# Reading the interface between a minibinder and a PadR family regulator

The starting design was a helical minibinder of 93 residues, set against a PadR family transcriptional regulator from an Armatimonadota bacterium. All structures and binding effects described here were computed, and none was measured.

Target sequence: MPRGYCHRHGAPHSVCGCGMGRLSRLVEPAVLYLVATGQANHGYDLVTEANELCLTDSTIDTAAIYRVLRDLEEQGCVVSSWDTGGSGPARRVYQVTAAGRERLARWVDHIERWSSNMQQFVQRYRALGSKSPS

Starting design: SLEELRRREMRKLKKEIEKVAKEFAEQLIEIGKEAKGRFGRELGALFMVIIDMVEEADDERVPNEEVKRAFKKTKRWMRRAIRKLRRKVRRAN

Co-folded model of the target and the binder:
Amino acid sequence: MPRGYCHRHGAPHSVCGCGMGRLSRLVEPAVLYLVATGQANHGYDLVTEANELCLTDSTIDTAAIYRVLRDLEEQGCVVSSWDTGGSGPARRVYQVTAAGRERLARWVDHIERWSSNMQQFVQRYRALGSKSPS
Amino acid sequence: SLEELRRREMRKLKKEIEKVAKEFAEQLIEIGKEAKGRFGRELGALFMVIIDMVEEADDERVPNEEVKRAFKKTKRWMRRAIRKLRRKVRRAN
């Protein structure tokens, strides 16, 4: 099966766009932000806090959080260690690296551009309404 | 080879972790039925520990001994936590 084919819509993803969902893309900046600012540092807290950021209109599932964490660590953007020193269960805790902070900065710039473009489109639509009634 | 032996041992460990996680989840489901809608916060927290145990171990870059140590601690803790919750539910009934 060729890469990028969408079985849901019977077309390449470049045509349909599903499977490249904004939810997956926005999980990475949410995770980087939470780890970098010290607001969360392990999977359970990250799932909770990422969902409270309200970057999407749907719930970020646990598998998405862990997939992003593994990808970020493979790319050198976070590092992890096991915290087994407390009385609770073992926890794998994460810290952001310098590369991770650079990645987050690039995400913020990208998000800013997207937000500006979306605001411009909304403004154009509303300008049509202000020329009413004809 | 030594690297191949390590990979085989890790695959066995991952399968054991998944088996134990399934057993814990089944026990939590049964406790949830007995709880009749009570103790949702405690049940949710324990399900998250199960998920963390499986997901955090699913990384070939982590040394086998670290995964084993973490699994042993979490397994012991979870057994105790499940026993305590079961008692709470039965006393509330």

The binder's second helix lay across the target's helical residues Tyr44, Thr62 and Tyr66 and reached its strand residues Trp82 and Arg92. The following loop brought charged side chains to the target's Arg92 and Glu73. The third helix met the target's Trp82 and its glycine-rich loop, from Thr84 to Ala90.

Each mutant carried substitutions in the binder and was compared with the working design, the best one found up to that point.

## 1. Glu55Ala and Glu56Ala

Both glutamates sat in the second helix. Glu55 touched the target's Tyr66 and formed a salt bridge with its Arg70, while Glu56 lay against the target's Tyr66, Trp82 and Arg92. The double mutant scored below the working design and could not be placed reliably on the target. Lost reach and charge may have mattered, but neither substitution could be blamed individually.

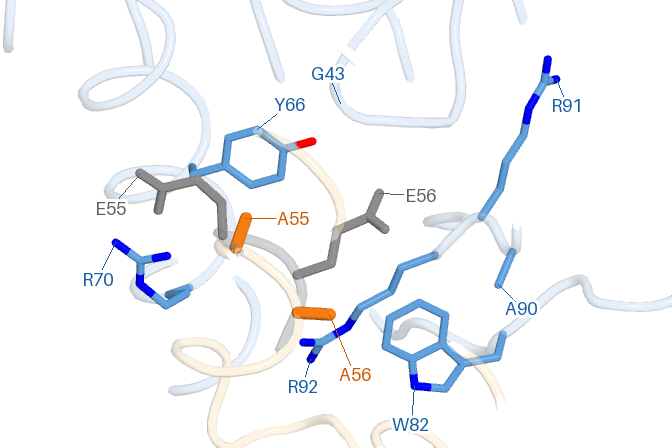
Glu55Ala and Glu56Ala laid onto the earlier pose near the target's Tyr66, Arg70, Trp82 and Arg92, with old side chains gray, new ones orange and target residues blue. The close-ups each come from a single predicted structure, whose polar contacts are dashed; some don't hold up in repeat predictions, and the text doesn't count them.

## 2. Gly44Leu

The binder's Gly44, in the second helix, had no consistent contact with the target. With leucine there, the design was predicted to bind more weakly, and its position became uncertain. The contacts offered no explanation.

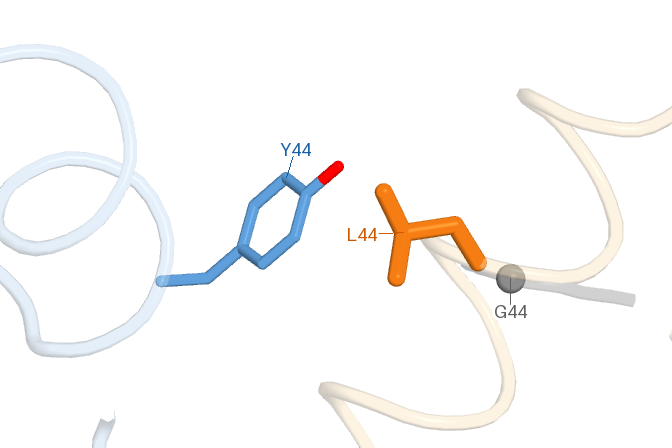
The binder's Gly44Leu beside the target's Tyr44.

## 3. Trp77Ile

Trp77, in the third helix, rested on the target's Gly88 and Pro89. Predicted affinity fell with isoleucine, and no dependable binding arrangement emerged. A flat aromatic ring can cover proline and exposed backbone, which a smaller, branched side chain probably did less well.

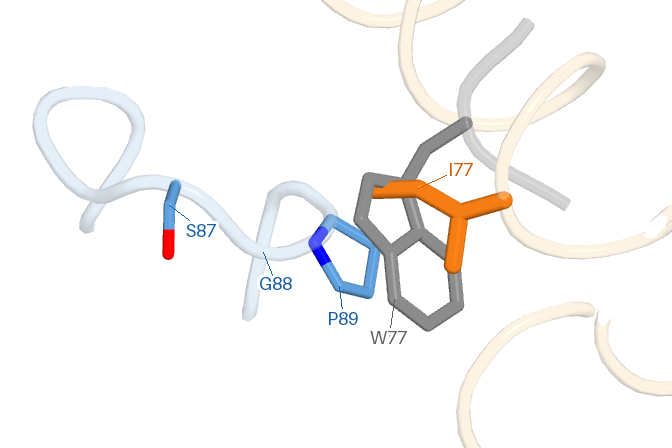
Trp77Ile beside the target's Ser87, Gly88 and Pro89.

## 4. Arg61Asp

From the binder's loop, Arg61 formed a salt bridge with the target's Glu73, touched its Glu74 and hydrogen-bonded to the backbone of its Arg70, though it also lay near the target's positively charged Arg92. The aspartate mutant ranked lower, with its placement unresolved. Reversing the charge beside the target's glutamates plausibly turned attraction into repulsion.

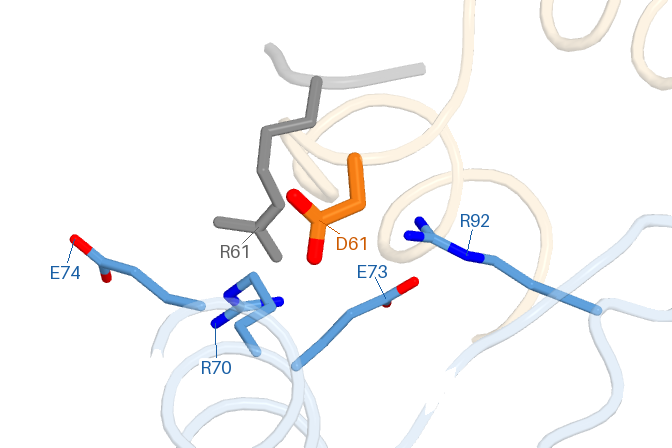
Arg61Asp laid onto the earlier pose, with the target's Arg70, Glu73, Glu74 and Arg92.

## 5. Glu56Pro

Besides touching the target's Tyr66 and Trp82, Glu56 made hydrogen bonds with its Arg92. The predicted effect of proline was negative, and the modelled complex was too uncertain to interpret. Proline lacks the backbone NH that a helix uses for hydrogen bonding, so it may have distorted the second helix.

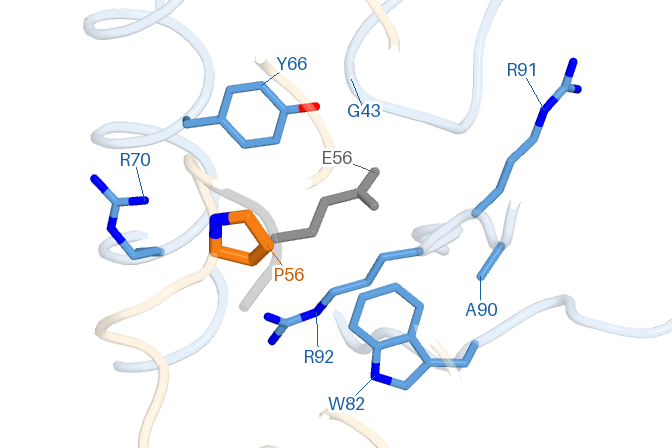
Glu56Pro laid onto the earlier pose near the target's Tyr66, Trp82 and Arg92.

## 6. Glu56Met

This mutant put a flexible, nonpolar side chain where Glu56 met the target's Tyr66, Trp82 and Arg92. It scored above the starting design and became the working design.

Met56 lay against the target's Trp82 and Thr84, and the binder shifted. Its Ala45 now touched the target's Tyr44, while its Met48 left that residue and gained the target's Gly43 and Thr62. The binder's Asp52 lost its hydrogen bond to the target's Tyr66. Methionine probably suited the tryptophan ring by offering length without charge, although the shift may also have contributed.

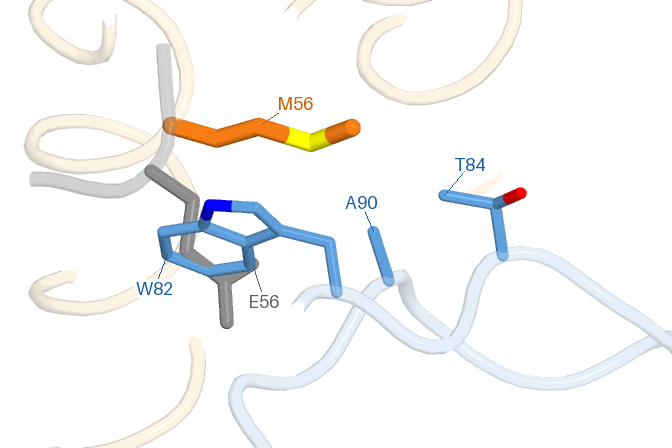
Glu56Met with the target's Trp82, Thr84 and Ala90, the old binder laid onto the new pose.

## 7. Glu55Asn

In the shifted pose, Glu55 touched the target's Tyr66 and Trp82, hydrogen-bonded to that tyrosine and formed salt bridges with the target's Arg70 and Arg92. Asparagine left predicted affinity essentially unchanged, so glutamate stayed. Asn55 kept only the hydrogen bond, suggesting that the salt bridges added little, as often happens when water competes for charged groups.

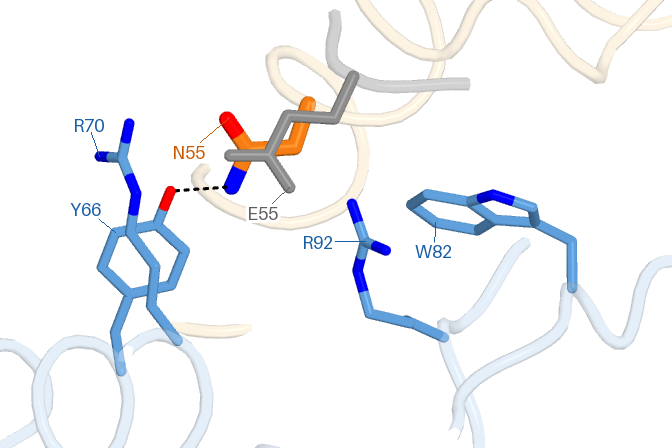
Glu55Asn with the target's Tyr66, Arg70, Trp82 and Arg92.

## 8. Lys73Ser

The binder's Lys73, in the third helix, hydrogen-bonded to the backbone of the target's Thr84 and Gly86. The serine mutant ranked about level with the working design and was not carried forward. Ser73 bonded to the backbone of the target's Gly88 instead, which may have compensated.

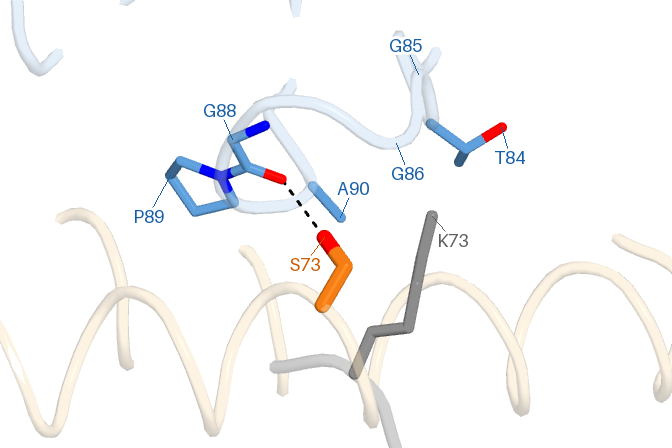
Lys73Ser beside the target's loop, including Thr84, Gly86 and Gly88.

## 9. Asp52Ile

Asp52, in the second helix, touched the target's Trp82 and hydrogen-bonded to the backbone of its Arg92. With isoleucine, predicted affinity fell sharply and the binder had no well-defined position. The branched side chain may have fitted poorly here while offering nothing to replace the hydrogen bond.

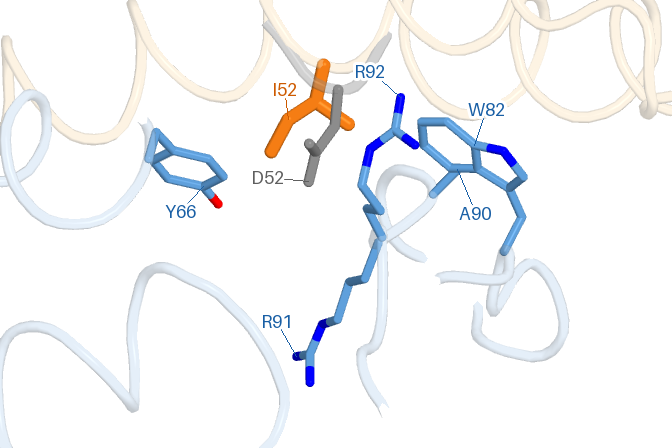
Asp52Ile near the target's Tyr66, Trp82, Arg91 and Arg92.

## 10. Ile51Met

Ile51, also in the second helix, leaned on the target's Tyr66. The predicted effect of methionine was neutral, and isoleucine was retained. Met51 touched the same tyrosine, so either nonpolar side chain seemed adequate.

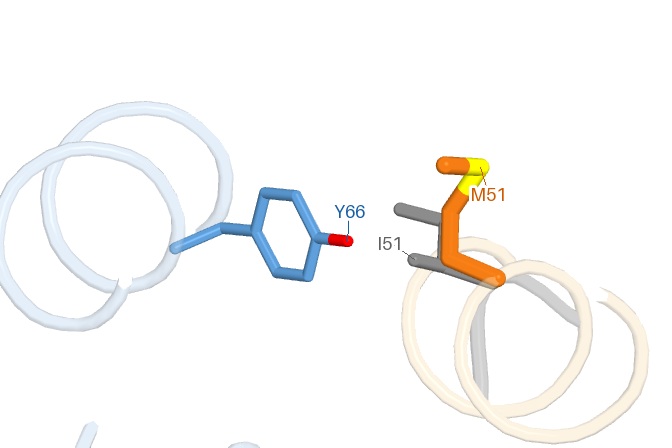
Ile51Met beside the target's Tyr66.

## 11. Met48Trp

Met48 reached from the second helix to the target's Gly43, Thr62 and Tyr66. The tryptophan mutant was predicted to bind much more tightly and became the working design.

Trp48 kept those contacts and added the target's Tyr44, Val47, Ile65 and Leu69. These residues formed a largely nonpolar patch, and glycine's lack of a side chain presumably left room for a ring. The broad, rigid indole probably filled space that methionine had only partly occupied.

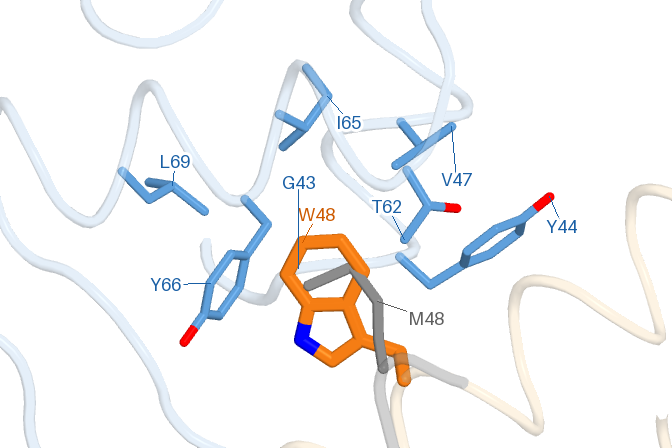
Met48Trp among the target's Gly43, Tyr44, Val47, Thr62, Ile65, Tyr66 and Leu69.

## 12. Pro63Ser

Pro63 sat in the binder's loop without a lasting target contact. The serine mutant scored about the same and was set aside. Ser63 found no partner either, and a lost hydrogen bond between the binder's Thr74 and the backbone of the target's Ala90 had no evident cost.

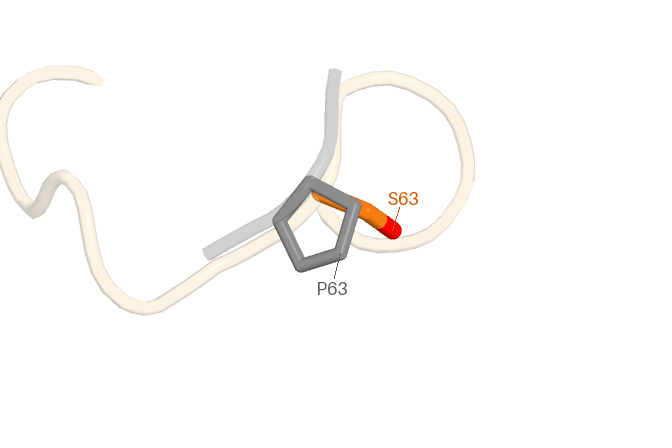
Pro63Ser, with no target residue close enough to be drawn.

## 13. Ala45Tyr and Asp52Trp

In the second helix, Ala45 touched the target's Tyr44. Asp52 touched the target's Trp82 and Arg91 and hydrogen-bonded to the backbone of its Arg92. Predicted affinity rose with the pair, and both substitutions entered the working design.

Tyr45 stayed against the target's Tyr44. Trp52 gave up the hydrogen bond but spanned the target's His42, Tyr44, Trp82, Arg91 and Arg92. The binder's Asp59 gained a salt bridge with that last arginine, while its Trp48 lost touch with the target's Leu69. An indole can pack well against both aromatic rings and arginines, which may explain the gain, but this mutant could not divide the credit between its substitutions.

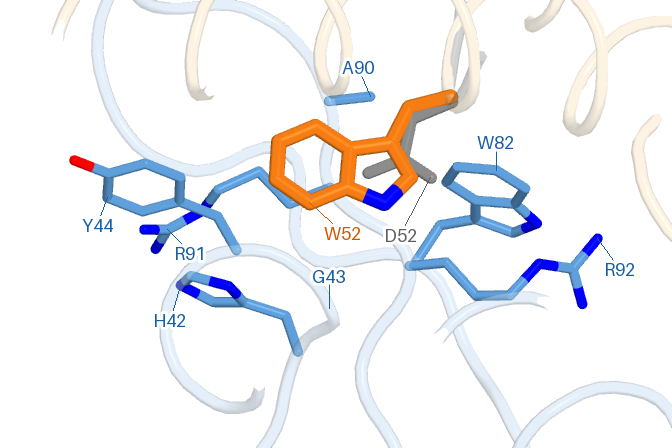
Asp52Trp with the target's His42, Tyr44, Trp82, Arg91 and Arg92.

## 14. Gly44Leu

In the current working design, the binder's Gly44 just grazed the target's Tyr44. Leucine made no appreciable difference to predicted affinity, and glycine stayed. Leu44 touched the target's Tyr44 and Val47, but the binder's Arg41 lost a backbone hydrogen bond to that tyrosine, perhaps offsetting the new packing. The same substitution had scored below the starting design, so its effect depended on the surrounding residues.

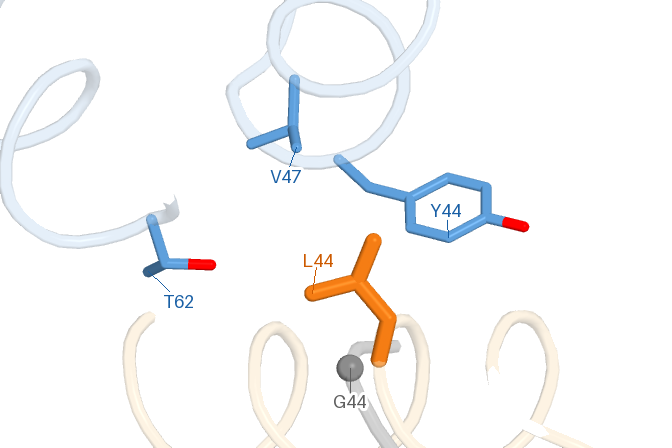
The binder's Gly44Leu near the target's Tyr44, Val47 and Thr62.

## 15. Trp52Tyr

Trp52 linked the target's His42 and Tyr44 to its Trp82, Arg91 and Arg92. The tyrosine mutant ranked far lower and was dropped.

Tyr52 kept the strand contacts but no longer reached the target's His42 or Tyr44, and the binder's Trp48 lost the target's Tyr44 and Val47. An aromatic ring alone was apparently insufficient: the larger indole seemed both to span the site and to help seat Trp48.

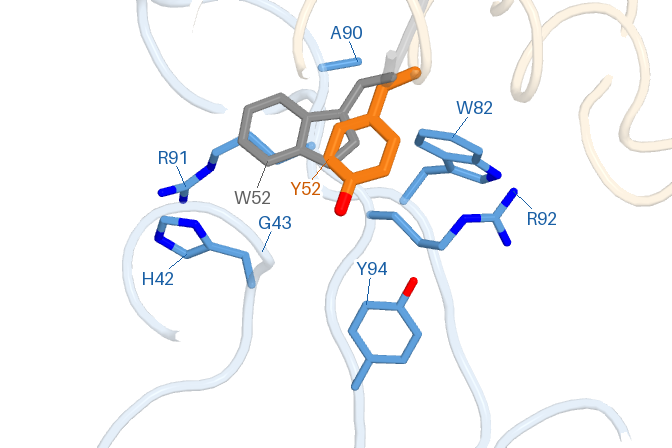
Trp52Tyr with the target's His42, Trp82, Arg91 and Arg92.

## 16. Trp48Met

Trp48 covered the target's Gly43, Tyr44, Val47, Thr62, Ile65 and Tyr66. Restoring methionine had a negative predicted effect, so tryptophan remained. Met48 reached only the target's Tyr66, and the binder's Trp52 lost the target's Tyr44. Together with the previous mutant, this suggested that each tryptophan helped position the other.

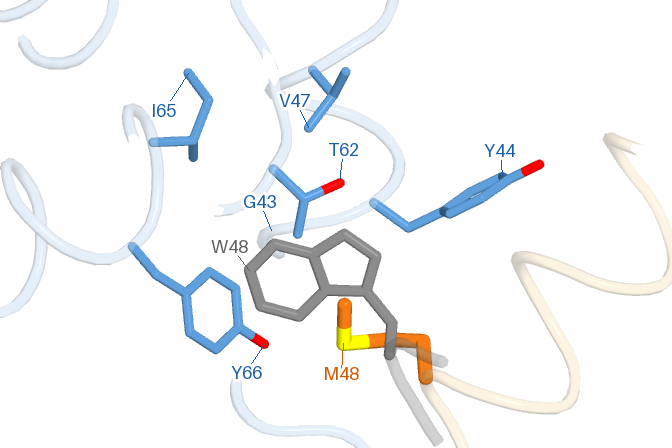
Trp48Met among the target's Gly43, Tyr44, Val47, Thr62, Ile65 and Tyr66.

## 17. Trp48Met and Trp52Glu

This mutant replaced both Trp48, on the target's nonpolar helical patch, and Trp52, which stretched from the target's His42 to its Arg92. It scored far below the working design.

Met48 again touched only the target's Tyr66. Glu52 touched the target's Trp82 and hydrogen-bonded to its His42 and the backbone of its Arg92. The drop exceeded that for Trp48Met alone, suggesting that these polar contacts could not replace the packing of Trp52.

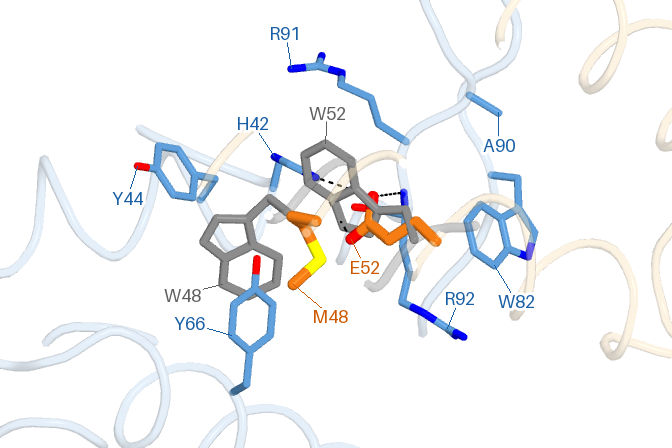
Trp48Met and Trp52Glu with the target's His42, Tyr44, Tyr66, Trp82 and Arg92.

## The best design and what the predictions favor

The best design was mutant 13, which carried Ala45Tyr, Met48Trp, Asp52Trp and Glu56Met. It ranked far higher than the starting design, and its interface was predicted with confidence.

Final design: SLEELRRREMRKLKKEIEKVAKEFAEQLIEIGKEAKGRFGRELGYLFWVIIWMVEMADDERVPNEEVKRAFKKTKRWMRRAIRKLRRKVRRAN

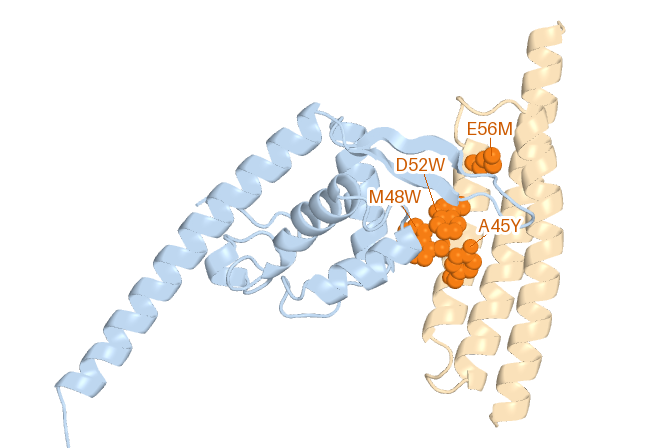
The whole final complex, with the target pale blue, the binder pale orange and the side chains that differ from the start shown as orange spheres.

For this target, the predictions favor large, mostly nonpolar side chains along one face of the binder's second helix. Positions 48 and 52 carry the interface, and both prefer tryptophan: one covers the target's helical patch around Val47, Ile65 and Tyr66, and the other spans from its His42 and Tyr44 to its Trp82 and Arg92. Methionine is favored at position 56, against the target's Trp82. Tyrosine at position 45 is compatible with this arrangement, though its own contribution was never isolated.

Results on the starting design also favor keeping the binder's Trp77 against the target's Pro89 and avoiding aspartate at position 61. Binder positions 51, 55, 63 and 73 each tolerated the single substitution tried, while leucine at position 44 brought no gain. The predictions argue against proline at position 56, a return to methionine at 48, and isoleucine, tyrosine or probably glutamate at 52.